The surface covered by this nanobody was largely helical, mixing nonpolar and charged side chains, with a loop and a strand along its edge. It belonged to a putative SAM-dependent methyltransferase from Desulfitobacteriaceae.

Target sequence, possibly a single domain: MTFSLTLGPRLQSVASLVPLGARLGDIGTDHAYLPIALVEGRKITQAVAVDVHEGPFQSALAAVKLRRLEEVIDVRFGDGLKPLKAGEVDVLTLAGMGGKTMLEIFKARPEVLDFVTDLIVQPQGGEGAVRLSLLNSRWLLKTEQLIKEEERIYTVMAFSREEGCNLADLTLMKDVWYQRLSSRILEGTRSAEYQTIIDKLVWHFGPLILEEHSNLLQENLADYCVMLKRRLEQMKQSNKSETLERIKEVSEELALVEGIIEWQ

Starting nanobody: QVQLVESGGGLVQAGGTLKLSCAASGSGSDFLVFAWYRQAPGKQRELVASINRFDFIKYADSVKGRFTISKDNAENTLYLRMNSLKPEDTAVYYCKAIHRLRGSIYAYWGQGTQVTVSS

Computed backbone of the complex, before any changes:
Amino acid sequence: MTFSLTLGPRLQSVASLVPLGARLGDIGTDHAYLPIALVEGRKITQAVAVDVHEGPFQSALAAVKLRRLEEVIDVRFGDGLKPLKAGEVDVLTLAGMGGKTMLEIFKARPEVLDFVTDLIVQPQGGEGAVRLSLLNSRWLLKTEQLIKEEERIYTVMAFSREEGCNLADLTLMKDVWYQRLSSRILEGTRSAEYQTIIDKLVWHFGPLILEEHSNLLQENLADYCVMLKRRLEQMKQSNKSETLERIKEVSEELALVEGIIEWQ
Amino acid sequence: QVQLVESGGGLVQAGGTLKLSCAASGSGSDFLVFAWYRQAPGKQRELVASINRFDFIKYADSVKGRFTISKDNAENTLYLRMNSLKPEDTAVYYCKAIHRLRGSIYAYWGQGTQVTVSS
Repeated sequence: MTFSLTLGPRLQSVASLVPLGARLGDIGTDHAYLPIALVEGRKITQAVAVDVHEGPFQSALAAVKLRRLEEVIDVRFGDGLKPLKAGEVDVLTLAGMGGKTMLEIFKARPEVLDFVTDLIVQPQGGEGAVRLSLLNSRWLLKTEQLIKEEERIYTVMAFSREEGCNLADLTLMKDVWYQRLSSRILEGTRSAEYQTIIDKLVWHFGPLILEEHSNLLQENLADYCVMLKRRLEQMKQSNKSETLERIKEVSEELALVEGIIEWQ
Repeated sequence: QVQLVESGGGLVQAGGTLKLSCAASGSGSDFLVFAWYRQAPGKQRELVASINRFDFIKYADSVKGRFTISKDNAENTLYLRMNSLKPEDTAVYYCKAIHRLRGSIYAYWGQGTQVTVSS
């Protein structure tokens, strides 16, 4: 089915991952375009749309009314999962917010999550923390992908209670990188130290994404290298010993990211 | 859909040897990782050994030097050769595969095969 609405690539990716027939809660809905597109596309029949900010809440109400969907899309004002009753939704979408904020939202109403079978998330920062926290709470990573929108690269992830990779599965895939990157270890770096940096990088970029060899991954890795080089340049203008230790750490991380790029 | 069928379990005396097999099927499958897991009564399922598509291998510390994982890519079959078996190795052994299908990554489990090591 082709969507008739003009969702941007980022929200279209989130929409594509929502299961057919989902009882959807869209958290941080903004204009409610995601639930509107899903109902009009007949992927779902009803939704709850939540926003904590007055402007976005009013925009969502207006959009739903304009589309004549008030009877099936319930727009609520409130913080995260607080306006939801346990059991009324079985799928949650959270897009366009920081990873730390997502985790706080999940922690606030665990009883709502008890009835949820799928989470589709698009964090803006803290991607590794989101992966690890959900995997440690026995969510399964069903898929993860990179999406480019207006010259920015975003990560979209789908988690399920029923199907996907658990933490142990993804750790098997992560640990391959210790051997793959062994030639990139800077002199004097201990095994445990470089493994910690590799773990950070793999959870940051995505253990499944790193195996896909995509052009967006190459762009994402290159951007990360530019960021590290700028950080190194700024740090080298300082003569404090604490800064020298950080220079070593960032240099080690840069060498490892360059190794990931070379391996691709 | 991937199907995994284990065989080769049984009863063996301590110090003995068993070879487990796991036949994997699935048209158009792109297998990324194969693994053996085991679950003893009252305990959580634990990794025993894994091998990826690049022949990178990992063993649990408890089985290093005694167990050998291997695969036959032509027959899509995973093996676990278990030497110097101990009563502590008694468990149901499960085959697991991680594969890509149409852009998605899936994990599948076999039904398991019982290994019992008598003292």

All structures were computer models, and effects on binding were predicted from them rather than measured. Residues are numbered sequentially, not by an antibody scheme.

Initially, the binder's Val33, Leu47 and Ser50 gathered around target Leu172, while its Lys58 and Lys96 paired with target Asp175 and Asp169. Each round mutated the reference, the best design up to that point.

## Round 1: Position 32

Mutating leucine 32 to lysine, in CDR1, greatly boosted predicted binding. The leucine had only grazed target Met173, whereas the lysine packed against it. Its long hydrocarbon stem may suit methionine, though this modest change hardly explains so large a gain. The variant became the reference.

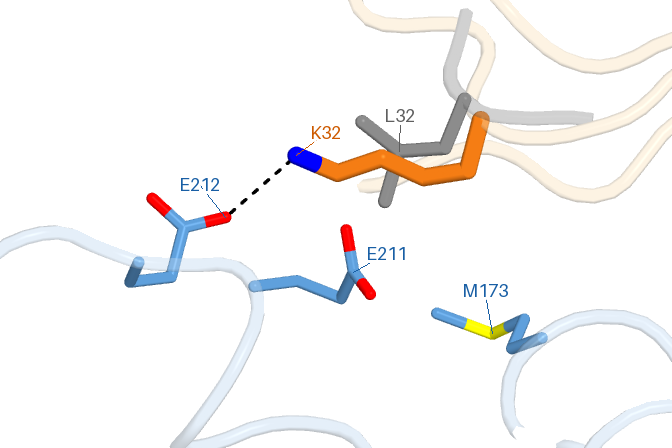
Leucine 32 to lysine near Met173, Glu211 and Glu212, with the old side chain gray, the new one orange and target residues blue. Throughout, dashed lines are the polar contacts of just the one model drawn; some don't hold up in repeat predictions, and the text doesn't count them.

## Round 2: Position 107

Predicted affinity after mutating alanine 107 to asparagine stood far below that of the reference. This CDR3 alanine had brushed target Gly164 and Asp169, and the variant could not be placed reliably. A larger, polar group may not have fitted there. Alanine stayed.

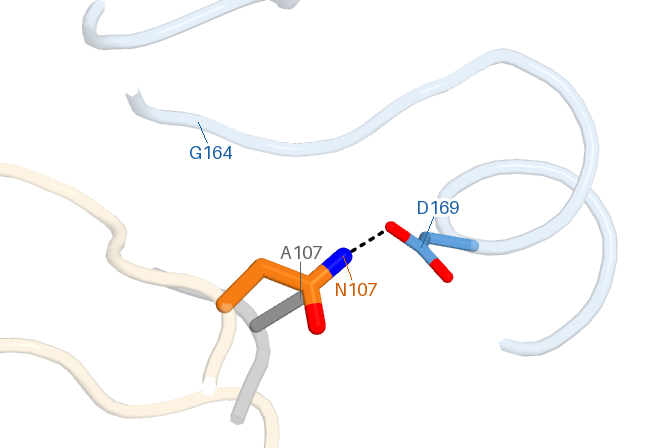
Alanine 107 to asparagine, with target Gly164 and Asp169.

## Round 3: Position 104

Changing serine 104 to phenylalanine, in CDR3, made the modelled interaction stronger. Serine had scarcely reached target Lys142 and Thr143; the ring lay against both and extended to Leu17. The added nonpolar burial probably outweighed the loss of binder Tyr106's packing against target Glu163. Phe104 was kept.

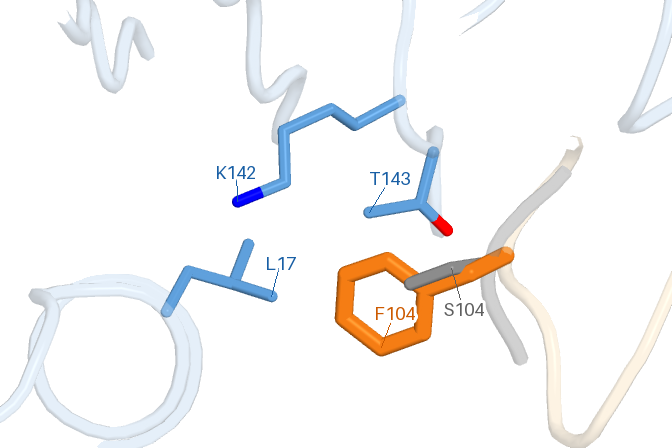
Serine 104 to phenylalanine, with target Leu17, Lys142 and Thr143.

## Round 4: Position 54

In CDR2, mutating phenylalanine 54 to aspartate improved predicted binding. The ring had rested on target Arg180 and Trp263, whereas the carboxylate formed a salt bridge with Arg180. Matching that charge seemed worth more than the aromatic packing, even though binder Ile105 also lost contact with target Met173. Asp54 was carried forward.

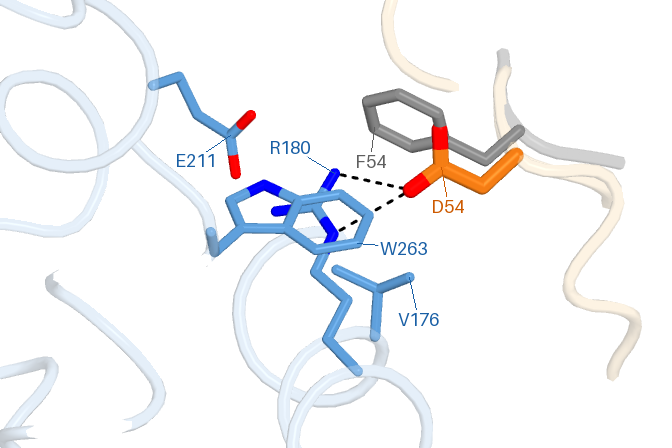
Phenylalanine 54 to aspartate, with target Val176, Arg180, Glu211 and Trp263.

## Round 5: Positions 33, 53, 56 and 57

Valine 33 to isoleucine, arginine 53 to tyrosine, phenylalanine 56 to isoleucine and isoleucine 57 to threonine together raised computed affinity above the reference.

In CDR1, Ile33 added target Met173 to the valine's contact with Leu172. In CDR2, Arg53 had lacked a steady partner, but Tyr53 hydrogen-bonded to target Arg180 and Glu211 and packed on the latter, as suits a hydroxyl that can both donate and accept. Ile56 retained target Val176 and Gln179 but gave up Asp175. Position 57 had no lasting contact before or after, and framework Leu47 settled against target Leu172. No single mutation could be credited, and all four were kept.

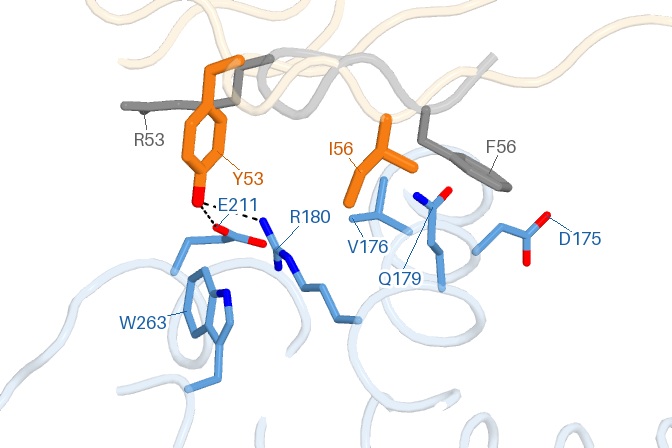
Phenylalanine 56 to isoleucine and arginine 53 to tyrosine, with target Asp175, Val176, Gln179, Arg180, Glu211 and Trp263.

## Round 6: Positions 50, 53, 56 and 100

Combining serine 50 to tryptophan, tyrosine 53 to alanine, isoleucine 56 to asparagine and arginine 100 to phenylalanine made the predicted interaction far weaker. No dependable pose emerged. Tryptophan may have crowded target Leu172, and asparagine was a polar substitute beside target Val176. Ala53 could not reproduce the tyrosine's hydrogen bonds, nor Phe100 the CDR3 salt bridge to target Glu212. The causes could not be separated, and the set was discarded.

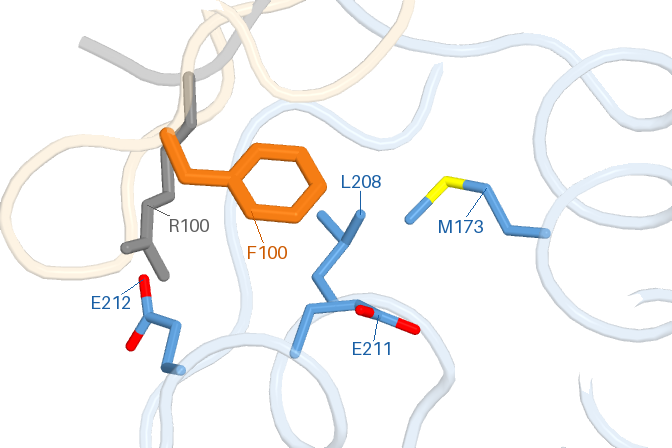
Arginine 100 to phenylalanine, with target Met173, Leu208, Glu211 and Glu212.

## Round 7: Position 52

Mutating asparagine 52 to arginine, in CDR2, reduced predicted binding. Arginine preserved the contact with target Val176 and gained a salt bridge to Glu211, but brought positive charge close to Arg180. Binder Ile105 regained target Met173, while Lys32 lost it, and binder Leu47 and Ser50 left target Leu172. Repulsion and disturbed packing probably cost more than the bridge returned. Asn52 remained.

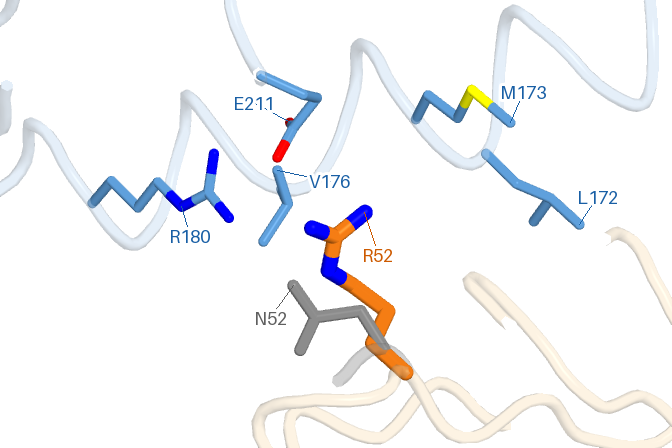
Asparagine 52 to arginine, with target Leu172, Met173, Val176, Arg180 and Glu211.

## Round 8: Position 100

Computed affinity after mutating arginine 100 to lysine stood about level with the reference. Lysine maintained the salt bridge to target Glu212 and also packed against it, suggesting that either positive side chain could serve. Arginine was retained.

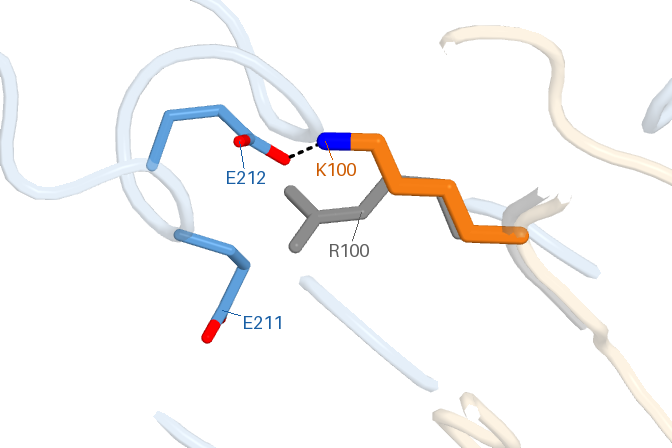
Arginine 100 to lysine, with target Glu211 and Glu212.

## Round 9: Position 106

Changing tyrosine 106 to threonine, in CDR3, made the modelled interaction neither clearly stronger nor weaker. Glancing contacts with target Glu163 and Cys165 gave way to equally light ones with Gly164 and Cys165, while binder Ile105 traded packing on target Lys142 for Met173. The ring apparently contributed little, but the reference stood.

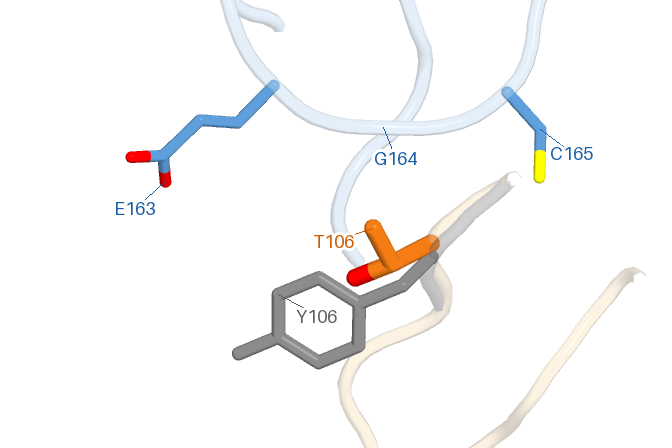
Tyrosine 106 to threonine, with target Glu163, Gly164 and Cys165.

## Round 10: Position 106 again

Mutating tyrosine 106 to glutamine did not appreciably alter predicted binding. The amide replaced the ring's light contacts with a hydrogen bond to the backbone of target Gly164. Such a bond may merely replace one to water. Tyrosine stayed.

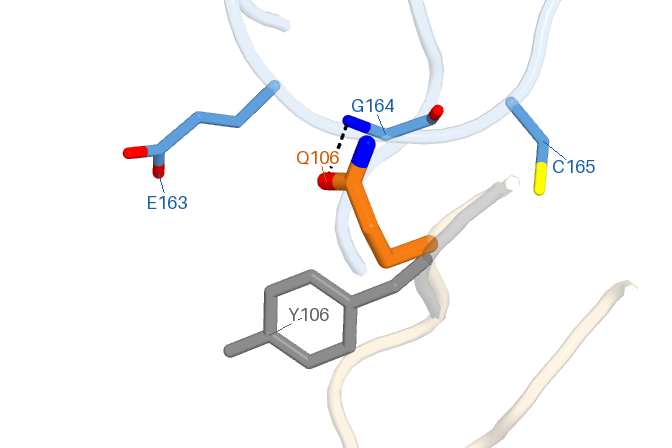
Tyrosine 106 to glutamine, with target Glu163, Gly164 and Cys165.

## Round 11: Position 35

Expected affinity after mutating alanine 35 to tyrosine, in CDR1, fell far below the reference. Alanine had just reached target Leu172; tyrosine packed on it and hydrogen-bonded to Asp169. Binder Ile98 gained target Cys165, but binder Leu47 and Ser50 lost Leu172, suggesting that the ring wedged apart an existing fit. It was not adopted.

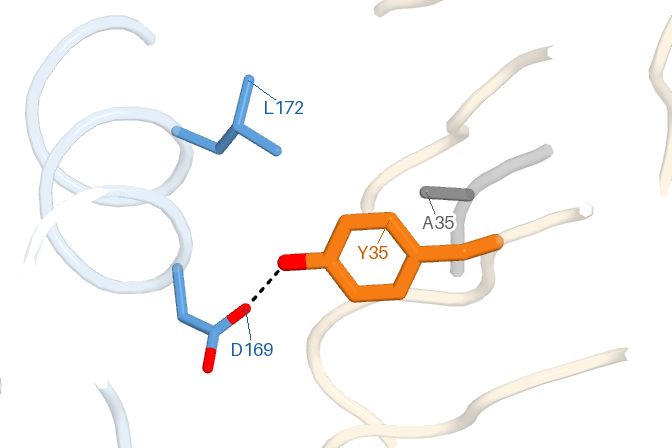
Alanine 35 to tyrosine, with target Asp169 and Leu172.

## Round 12: Position 98

Changing isoleucine 98 to lysine, in CDR3, made the predicted interaction much weaker. Isoleucine had packed against target Asp169, and the variant had no trustworthy pose. That aspartate was already paired with binder Lys96, so another positive charge may have been poor compensation for lost packing. Ile98 remained.

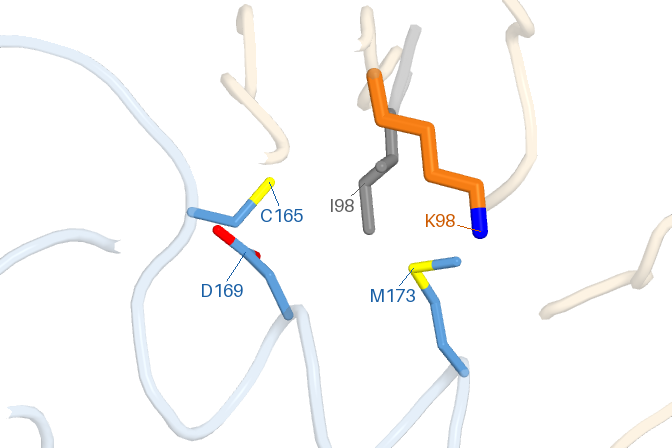
Isoleucine 98 to lysine, laid onto the earlier design's pose, with target Cys165, Asp169 and Met173.

## Round 13: Position 103

In CDR3, mutating glycine 103 to aspartate left predicted binding essentially unchanged. Both residues hydrogen-bonded to target Thr143 through their backbone, which probably explains the tolerance. Binder Ile98 picked up target Cys165 without evident benefit, and glycine was retained.

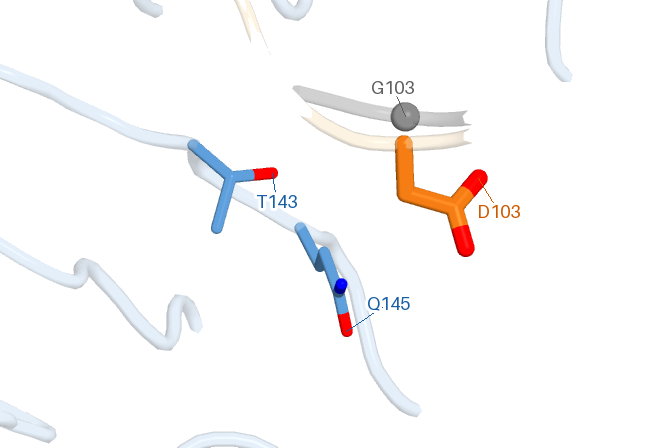
Glycine 103 to aspartate, with target Thr143 and Gln145.

## Round 14: Positions 33, 35, 104 and 106

After isoleucine 33 to threonine, alanine 35 to aspartate, phenylalanine 104 to tyrosine and tyrosine 106 to arginine, computed affinity stood far below the reference.

The binder took a different pose. Positions 33 and 35 left target Leu172, with Thr33 only skimming target Glu211 and His213, and Asp35 facing the like charge of Glu211. Tyr104 hydrogen-bonded to target Ser13, Ser16 and Gln145. Arg106 formed a salt bridge with target Glu163 but approached the positive Lys142. The new polar bonds seemingly could not replace the nonpolar packing, although no mutation could be singled out. None was kept.

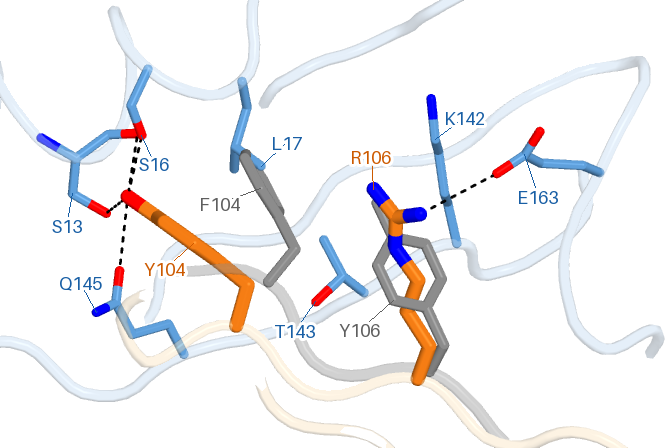
Phenylalanine 104 to tyrosine and tyrosine 106 to arginine, with the old binder laid onto the new pose, near target Ser13, Ser16, Leu17, Lys142, Thr143, Gln145 and Glu163.

## Round 15: Positions 53, 56, 100 and 103

Together, tyrosine 53 to glycine, isoleucine 56 to valine, arginine 100 to glycine and glycine 103 to aspartate made the modelled interaction weaker. Val56 still touched target Val176 and Gln179, and Asp103, neutral on its own, kept the backbone bond to Thr143. The new glycines gave up the bonds to target Arg180, Glu211 and Glu212, a plausible but unisolated cause. The reference stood.

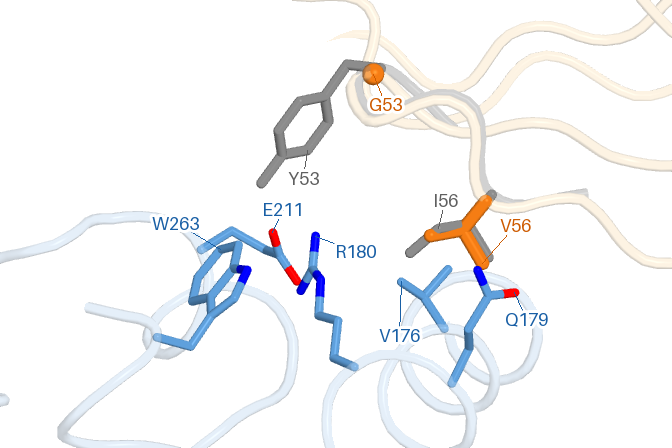
Isoleucine 56 to valine and tyrosine 53 to glycine, with target Val176, Gln179, Arg180, Glu211 and Trp263.

## The resulting interface

The best design was that of round 5, confidently modelled and predicted to bind far better than the start.

Final nanobody: QVQLVESGGGLVQAGGTLKLSCAASGSGSDFKIFAWYRQAPGKQRELVASINYDDITKYADSVKGRFTISKDNAENTLYLRMNSLKPEDTAVYYCKAIHRLRGFIYAYWGQGTQVTVSS

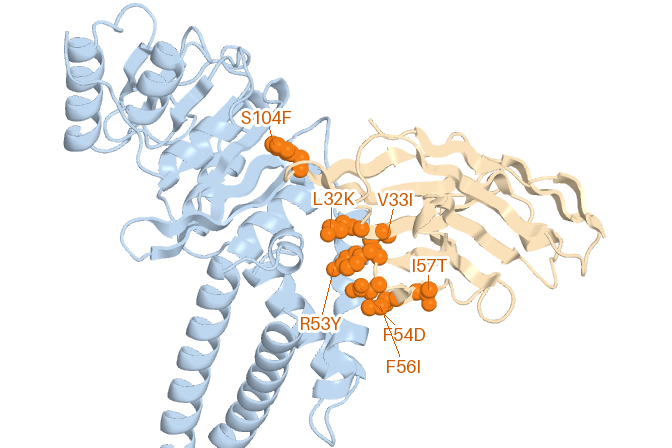
The final complex, with the target pale blue, the binder pale orange and side chains that differ from the start as orange spheres.

The predictions favored close packing over target Leu172, Met173 and Val176, supplied by binder Lys32, Ile33, Leu47, Ser50, Asn52 and Ile56. Along the edge, they favored phenylalanine at binder position 104 reaching target Leu17, beside Ile105 on the target strand at Lys142.

Around this packing, the preferred binder matched the target's polar groups: Asp54 to Arg180, Tyr53 to Arg180 and Glu211, Lys58 to Asp175, Lys96 to Asp169, and arginine or lysine at 100 to Glu212. Binder positions 103 and 106 tolerated the single substitutions tried.

The predictions argued against enlarging binder Ala35 or Ala107, placing positive charge at 52 or 98, and accepting a new hydrogen bond or salt bridge at the expense of the fit around target Leu172.